Reading an Interface: A Minibinder Against the RelE Toxin

The target is the mRNA-degrading endonuclease RelE of the RelBE toxin-antitoxin system, from Actinomycetes. RelE is a toxin that cuts messenger RNA, and its partner RelB holds it in check.

Target sequence: MSQAYEVRLASPARRDLRSVPPRIVPAIVEFLYGELARNPKRVGKALERELEGYWSARRGPYRIIYRIDDDQLIVLVVNVDHRADVYRPR

The binder is a helical minibinder of 88 residues.

Starting design: MFREYIFRVLEAAKKGGEEGKRDIQTVFEEMLAGMSEKEAEETSKAKAKAEENVKKDPSALDRLDEQTSGPTADILFLIILFMMQMAQ

The two are predicted to dock like this:
């Protein structure tokens, strides 16, 4: 089957990772170079409107925003945001 | 190519301490050994320059693309980030 995508980190993603608590960073990076790299279209979903062309995946309380280049098999991680939102009751 | 090194850097970061620092250095040395002499020289210079810049301004770590490109910039970012975190 297909090989894993090459994961790349954009400058904003690097800045975001510097702000992540140090003990959490390894888990996020493991997800980026593991499951995200292997199945970027399965582990996340395409965004719409002003974020069309971007994808979003979750790892715990963190949201990973990324782009996929299928021609080069690259996943470009753009942001690693902590979801500050309070859990929604539903 | 670089995923194996990245996972080894991750394991080193989880260990932390002096052992973690030695493991990261070992991964870096092995990575350089797998490069051409010219590429290894350029990578070593990029790392040293990035470390110097980060001492003045930690956000310089975000712009490693100015020192080197491609997946090399990403793994250098992770190496330097984890080393900084373990130094605390």
């Amino acid at each position: 089957m297909s090989q894993a995508y090459e994961v790349r980190l954009a400058s904003p993603a690097r800045r975001d990772l510097r702000s992540v608590p140090p003990r959490i960073v390894p888990a996020i990076v493991e997800f980026l170079y593991g499951e995200l790299a292997r199945n970027p279209k399965r582990v996340g979903k395409a965004l719409e409107r002003e974020l069309e062309g971007y994808w979003s995946a979750r790892r715990g309380p963190y949201r990973i925003i990324y782009r996929i280049d299928d021609d080069q098999l690259i996943v470009l991680v753009v942001n690693v945001d902590h979801r500050a939102d309070v859990y929604r009751p539903r | 190519m670089f995923r194996e090194y990245i996972f080894r850097v991750l394991e080193a970061a989880k260990k932390g301490g002096e052992e973690g620092k030695r493991d990261i250095q070992t991964v870096f040395e092995e990575m350089l050994a797998g490069m051409s002499e010219k590429e290894a020289e350029e990578t070593s210079k990029a790392k040293a320059k990035a470390e110097e810049n980060v001492k003045k301004d930690p956000s310089a770590l975000d712009r490693l693309d100015e020192q080197t490109s491609g997946p090399t910039a990403d793994i250098l970012f992770l190496i330097i980030l984890f080393m900084m975190q373990m130094a605390q």

No laboratory measurement supports the structures or the outcomes below; all of them are computed.

How does the starting design sit? Three of its helices touch the target. Helix 1 lies along target residues Pro26, Val29, Glu30 and Tyr33, using Arg3, Ile6, Phe7, Leu10 and Lys14. Helix 4 brings Asp62 and Asp65 to the target's arginines, Arg14, Arg15 and Arg18. Helix 5 runs from the strand at Arg8 and Leu9, where Asp74 sits, past Leu17 and Arg18 to Pro22 and Val25, using Phe77, Leu78, Leu81, Phe82 and Gln85. Each design below edits the reference, meaning the best design so far, and replaces it only if it is predicted to be better.

What happens with p.Phe7Leu + p.Ser59Ala + p.Asp74Asn + p.Phe82Leu? In the reference, Phe7 touches Glu30 and Tyr33, Ser59 just reaches Arg18, Asp74 forms salt bridges with Arg8 and Arg14, and Phe82 lies on Val25 and Pro26. The set is predicted to be very harmful, and the reference stays. Asn74 keeps hydrogen bonds to Arg14 and the strand backbone but has no charge to offer the arginines, a likely part of the loss. Leu7 and Leu82 also lose most of their contact.

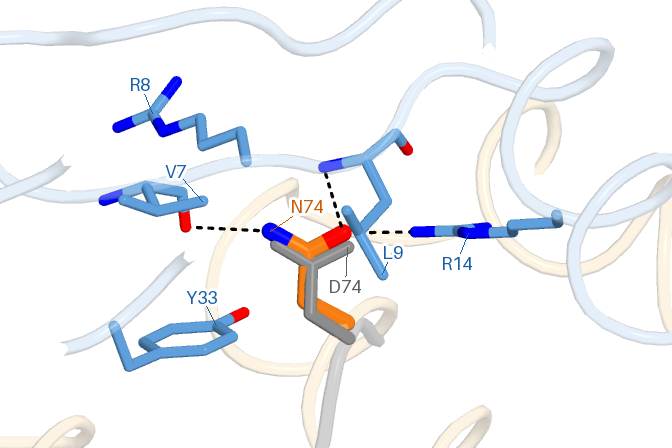
Close-up of p.Asp74Asn near target residues Val7, Arg8, Leu9, Arg14 and Tyr33, with the old side chain gray, the new one orange and the target blue. The close-ups each come from a single predicted structure, whose polar contacts are dashed; the description keeps to bonds found in a majority of the models.

Can a charge replace grease beside an arginine? The next design carries p.Leu64Asn + p.Leu81Glu. Leu64 makes only slight contact with Arg14, while Leu81 rests on Arg18. Predicted affinity is much lower, so neither edit is kept. Glu81 does gain a salt bridge with Arg18, but Asp62 loses two of its hydrogen bonds. Perhaps the new charge doesn't repay the lost greasy surface, though the two edits can't be separated.

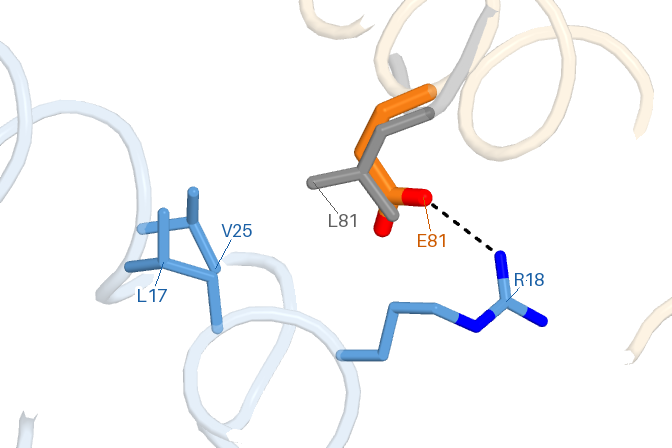
Close-up of p.Leu81Glu near target residues Leu17, Arg18 and Val25.

Now consider p.Ala13Asp + p.Pro58Ser + p.Phe77Arg + p.Leu81Tyr. Ala13 has no steady contact and Pro58 only grazes Arg18, but Phe77 covers Leu9, Arg14 and Leu17, and Leu81 covers Arg18. How does it fare? It is predicted to be very harmful, and the reference is unchanged. The modelled complex is too uncertain for its new contacts to be read. One plausible problem is Arg77, which would put a positive charge where Phe77 had met Arg14.

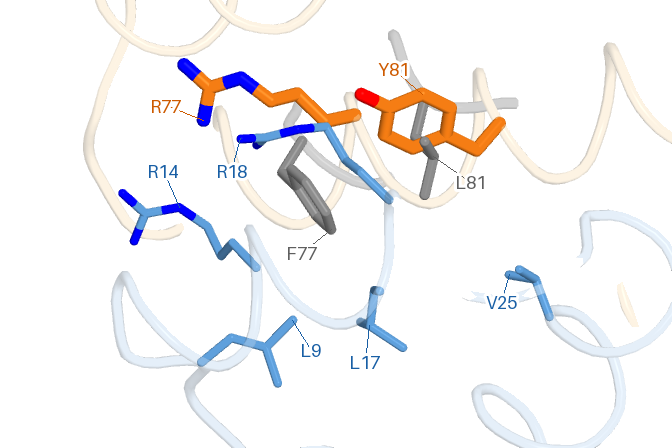
Close-up of p.Phe77Arg and p.Leu81Tyr near target residues Leu9, Arg14, Leu17, Arg18 and Val25.

What of p.Leu10Ile + p.Ser59Val + p.Phe82Arg + p.Gln85Leu? Leu10 touches Pro26, Val29 and Glu30; Ser59 brushes Arg18; Phe82 lies on Val25 and Pro26; Gln85 lies on Pro22. Predicted affinity falls a long way, and the reference holds. The binder shifts on the target. Ile10 keeps Pro26 and Val29, and Leu85 moves onto Val25 and Pro26, but Arg82 finds no steady partner. A charged side chain is probably a poor substitute for an aromatic one at this greasy patch.

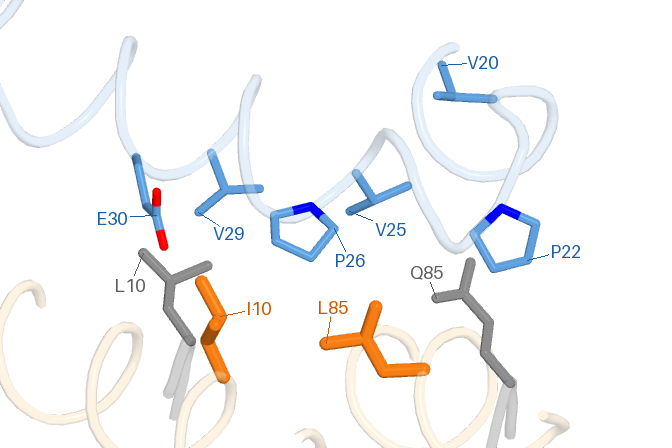
Close-up of p.Leu10Ile and p.Gln85Leu near target residues Val20, Pro22, Val25, Pro26, Val29 and Glu30.

Would helix 1 tolerate p.Leu10Thr + p.Lys14Arg? Leu10 has the contacts just described, and Lys14 touches Pro26 and forms a salt bridge with Glu30. This pair is predicted to be helpful, and both edits are carried forward in a new reference. Thr10 still meets Pro26 and Glu30 but not Val29, and Arg14 repeats the contacts of the lysine. These contacts don't explain the gain, and nothing shows which edit matters.

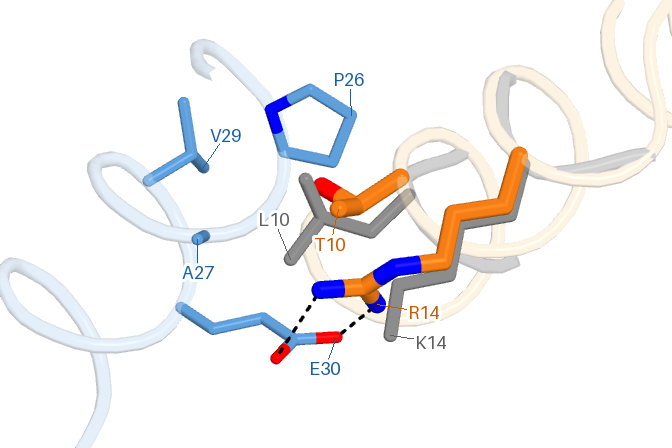
Close-up of p.Leu10Thr and p.Lys14Arg near target residues Pro26, Ala27, Val29 and Glu30.

Next comes p.Asp62Pro + p.Pro71Leu. Asp62 is a hub: its backbone hydrogen-bonds to Ser11 and Arg14, and its side chain bonds to the backbone of Arg15 and forms a salt bridge with Arg18. Pro71 is only loosely near Glu6 and Arg8. Can the interface spare the hub? The pair is predicted to be severely harmful and is dropped. Pro62 is left with a slight touch on Arg18, while Leu71 settles on Glu6. Proline has neither the negative charge nor a backbone hydrogen to give, which probably matters here.

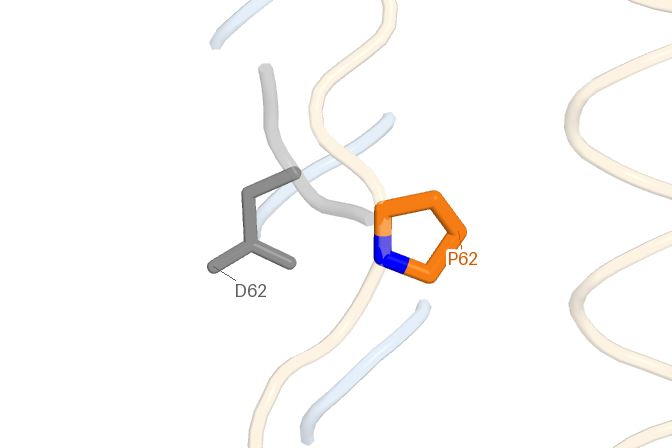
Close-up of p.Asp62Pro, with the old binder laid onto the new pose and no target residue close enough to be drawn.

Do p.Phe7Leu + p.Phe82His suit the target? Phe7 lies against Tyr33, and Phe82 against Val25. Predicted affinity is lower, though not drastically, and the reference remains. Leu7 keeps Tyr33 and adds Glu30, whereas His82 hardly reaches Val25. The more polar ring may be less at home beside valine.

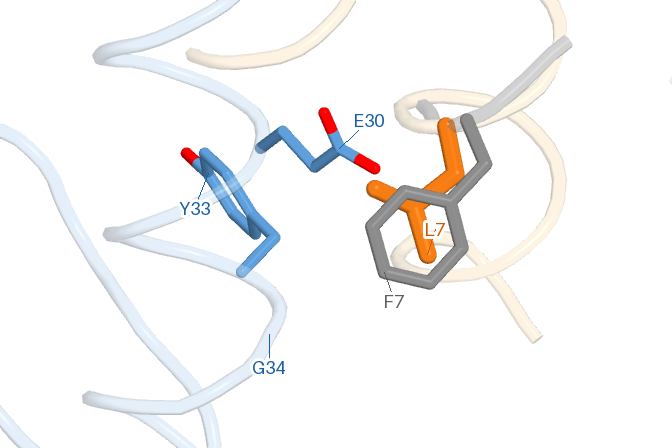
Close-up of p.Phe7Leu near target residues Glu30, Tyr33 and Gly34.

Does asparagine at position 74 fare differently in other company? This design has p.Leu61His + p.Asp74Asn. Leu61 covers Arg18; Asp74 touches Arg8 and Leu9, bonds to the backbone of Leu9 and pairs with Arg14. The design is predicted to be very harmful, so the reference stands. His61 makes little contact, Asn74 keeps only hydrogen bonds, to Arg14 and the backbone of Val7, and Asp62 loses its own backbone bonds. Losing the charge opposite Arg14 again fits the result, but His61 may share the blame.

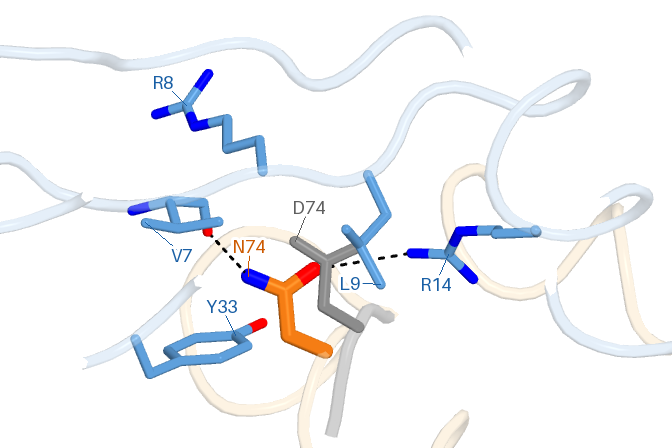
Close-up of p.Asp74Asn near target residues Val7, Arg8, Leu9, Arg14 and Tyr33.

What follows from p.Glu11Ile + p.Phe77Ile? Glu11 sits near the like-charged Glu30, and Phe77 spans Leu9, Arg14 and Leu17. Predicted affinity is much lower, and neither edit is kept. Removing Glu11 ends the like-charge contact, but Ile11 touches nothing steadily and Ile77 keeps only Arg14. The smaller side chain probably can't cover what the phenylalanine did.

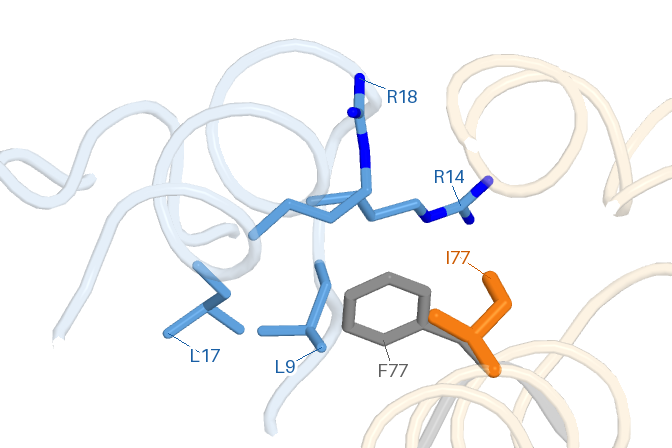
Close-up of p.Phe77Ile near target residues Leu9, Arg14, Leu17 and Arg18.

Now helix 1 changes in three places, with one edit in helix 4: p.Arg3Gln + p.Phe7Val + p.Arg14Tyr + p.Ser59Pro. Arg3 bonds to the backbone of Tyr33, Phe7 covers Tyr33, Arg14 pairs with Glu30, and Ser59 grazes Arg18. Is this better? No: it is predicted to be very harmful, and the reference stays. Tyr14 hydrogen-bonds to Glu30 and the backbone of Ala27, and Pro59 gains contact with Arg18. Yet Gln3 scarcely reaches Tyr33 and Val7 doesn't hold it, so a weakened grip on Tyr33 is a reasonable suspect.

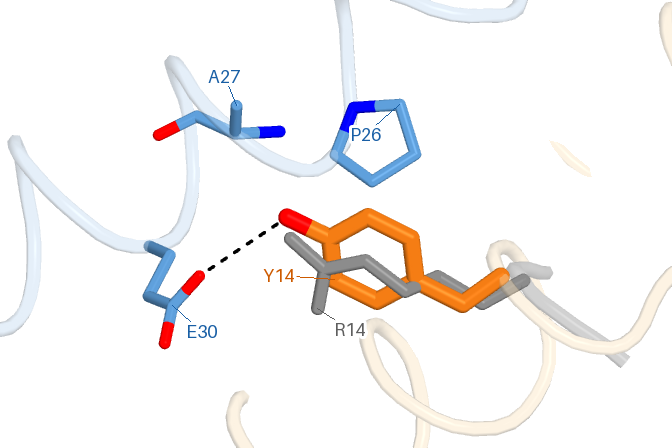
Close-up of p.Arg14Tyr near target residues Pro26, Ala27 and Glu30.

Could histidine serve where Asp74 meets Arg8, Leu9 and Arg14? It is tried as p.Phe7Tyr + p.Asp74His, with Phe7 again starting on Tyr33. The design is predicted to be strongly harmful and is set aside. His74 keeps Arg8, Leu9 and the bond to the backbone of Leu9 but loses the salt bridge with Arg14. That missing negative charge is a likely factor, although Tyr7 also loses its steady contact and Arg3 its bond to Tyr33.

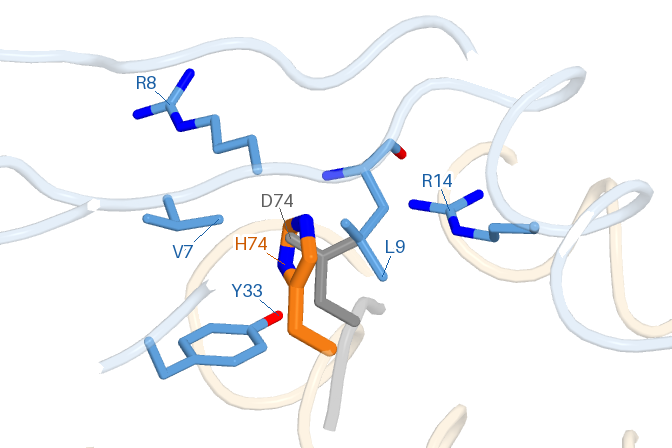
Close-up of p.Asp74His near target residues Val7, Arg8, Leu9, Arg14 and Tyr33.

How does p.Arg14Glu + p.Phe77Tyr + p.Leu81Tyr + p.Gln85Arg compare? Here Arg14 pairs with Glu30, Phe77 covers Leu9, Arg14 and Leu17, Leu81 covers Arg18, and Gln85 rests on Pro22. Predicted affinity drops greatly, and the reference is retained. Tyr77 holds only Arg14, Tyr81 moves to Val25, and Arg85 stays on Pro22. Glu14 now faces Glu30, and two like charges probably repel.

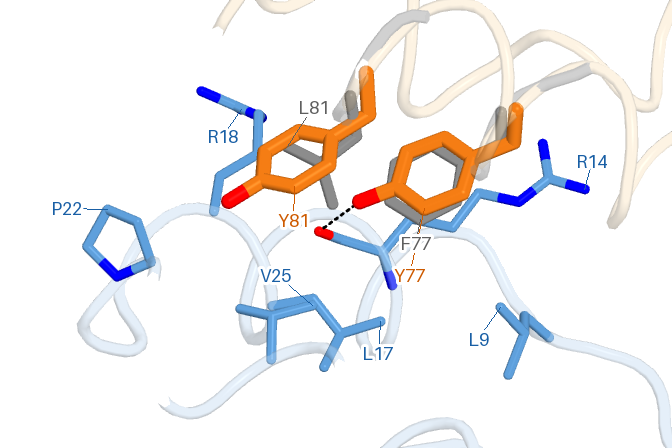
Close-up of p.Phe77Tyr and p.Leu81Tyr near target residues Leu9, Arg14, Leu17, Arg18, Pro22 and Val25.

Can bulk replace charge at the hub? The edits are p.Phe7Tyr + p.Asp62Trp + p.Pro71Asp + p.Gln85Met. Phe7 starts on Tyr33, Asp62 on its arginine network, Pro71 loosely near Glu6 and Arg8, and Gln85 on Pro22. The set is predicted to be very harmful, so nothing is kept. Trp62 touches all three arginines, Asp71 pairs with Arg8 but crowds Glu6, Met85 adds Val25, and Tyr7 loses its hold. Tryptophan can't supply the salt bridge to Arg18, which may outweigh its larger surface.

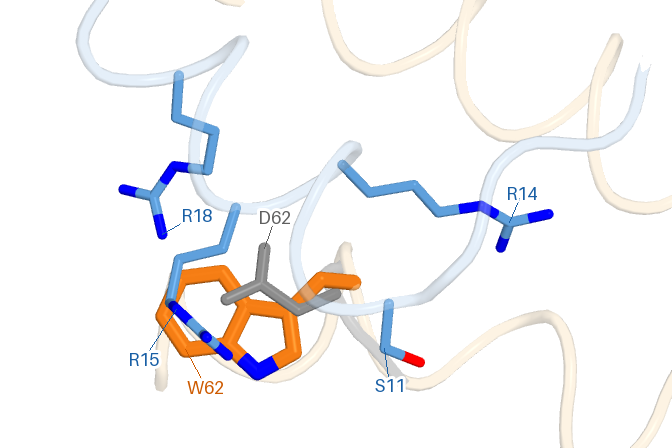
Close-up of p.Asp62Trp near target residues Ser11, Arg14, Arg15 and Arg18.

What about p.Phe7Leu + p.Pro71Ala + p.Ile75Ala + p.Leu78Phe? Phe7 lies on Tyr33, Pro71 is loosely near Glu6 and Arg8, Ile75 has no steady contact, and Leu78 touches Val29. Predicted affinity is higher, and all four edits pass into a new reference. Leu7 meets Glu30 and Tyr33, Ala71 and Ala75 change little, and Phe78 reaches Leu9, Leu17, Val29 and Tyr33. The larger aromatic side chain is a plausible source of the gain, but no design tests it alone.

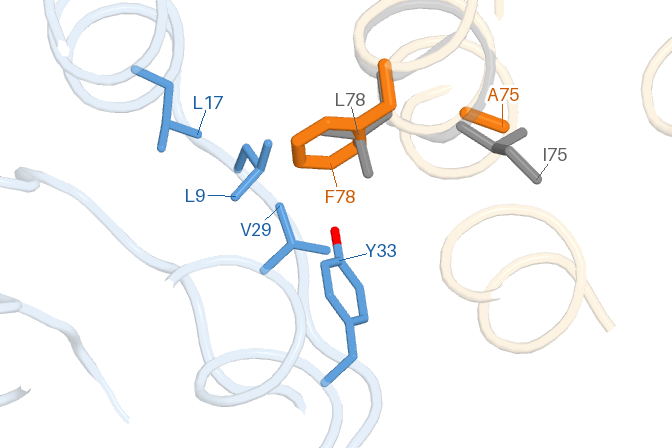
Close-up of p.Leu78Phe and p.Ile75Ala near target residues Leu9, Leu17, Val29 and Tyr33.

Does still more aromatic bulk help? This design has p.Asp74Leu + p.Phe78Trp + p.Leu81Phe + p.Gln85Trp. Asp74 pairs with Arg14, Phe78 fills the space just described, Leu81 covers Arg18, and Gln85 rests on Pro22. It is predicted to be very harmful, and the reference is kept. No trustworthy arrangement emerges, so the new contacts can't be read. Leu74 does remove the negative charge facing Arg14, one likely cost among several possible ones.

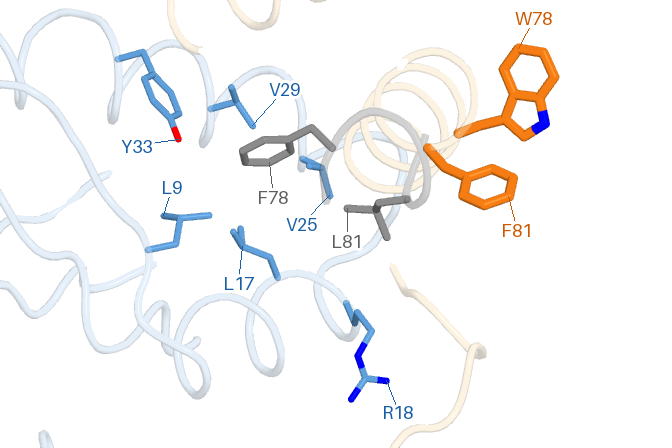
Close-up of p.Phe78Trp and p.Leu81Phe, the variant laid onto the earlier design's pose, near target residues Leu9, Leu17, Arg18, Val25, Val29 and Tyr33.

And p.Phe2Leu + p.Val27Thr, in helices 1 and 2? Neither old residue has a steady contact with the target. The pair is predicted to be harmless, with affinity about the same, and the reference isn't replaced. Leu2 and Thr27 don't touch the target either, which fits the lack of effect.

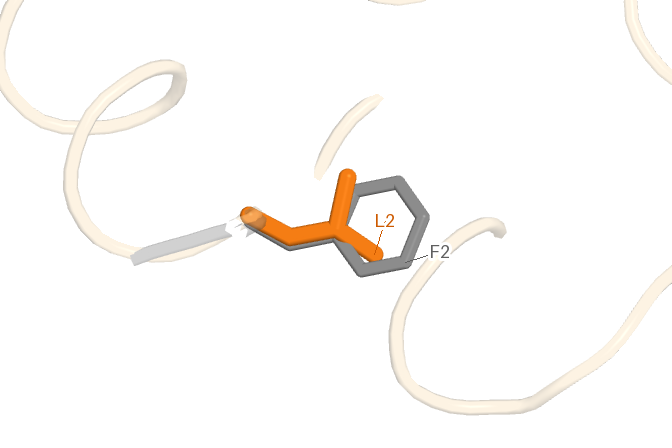
Close-up of p.Phe2Leu, with no target residue close enough to be drawn.

Which design is best overall? It is the reference carrying p.Phe7Leu + p.Leu10Thr + p.Lys14Arg + p.Pro71Ala + p.Ile75Ala + p.Leu78Phe, predicted to bind better than the start.

Final design: MFREYILRVTEAARKGGEEGKRDIQTVFEEMLAGMSEKEAEETSKAKAKAEENVKKDPSALDRLDEQTSGATADALFFIILFMMQMAQ

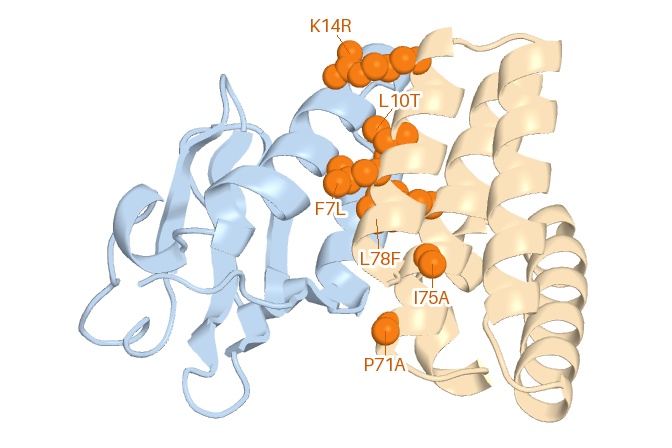
The whole final complex, with the target pale blue, the binder pale orange and the side chains that differ from the start shown as orange spheres.

What does this target want from a binder? The predictions favor negative charge facing its arginines. Asp74 meets Arg8, Leu9 and Arg14, and every design replacing it, with Asn, His or Leu, fares far worse. Asp62 serves Ser11, Arg14, Arg15 and Arg18, and neither Pro nor Trp stands in for it in the designs tried.

They also favor greasy side chains along helix 5: Phe77 over Leu9 and Leu17, Phe78 reaching Val29 and Tyr33, Leu81 on Arg18, and Phe82 on Val25. Arg, Ile or Tyr at 77, Glu, Tyr or Phe at 81, and Leu, Arg or His at 82 appear only in designs that lose. At 85, no replacement for Gln appears in a design that gains.

On helix 1, a positive side chain at 14 suits Glu30, while Glu there is best avoided. Position 7 accepts Leu in a design that gains, and position 10 accepts Thr. These lessons keep one doubt: every design changes at least two residues, so each position's share is inferred, not isolated.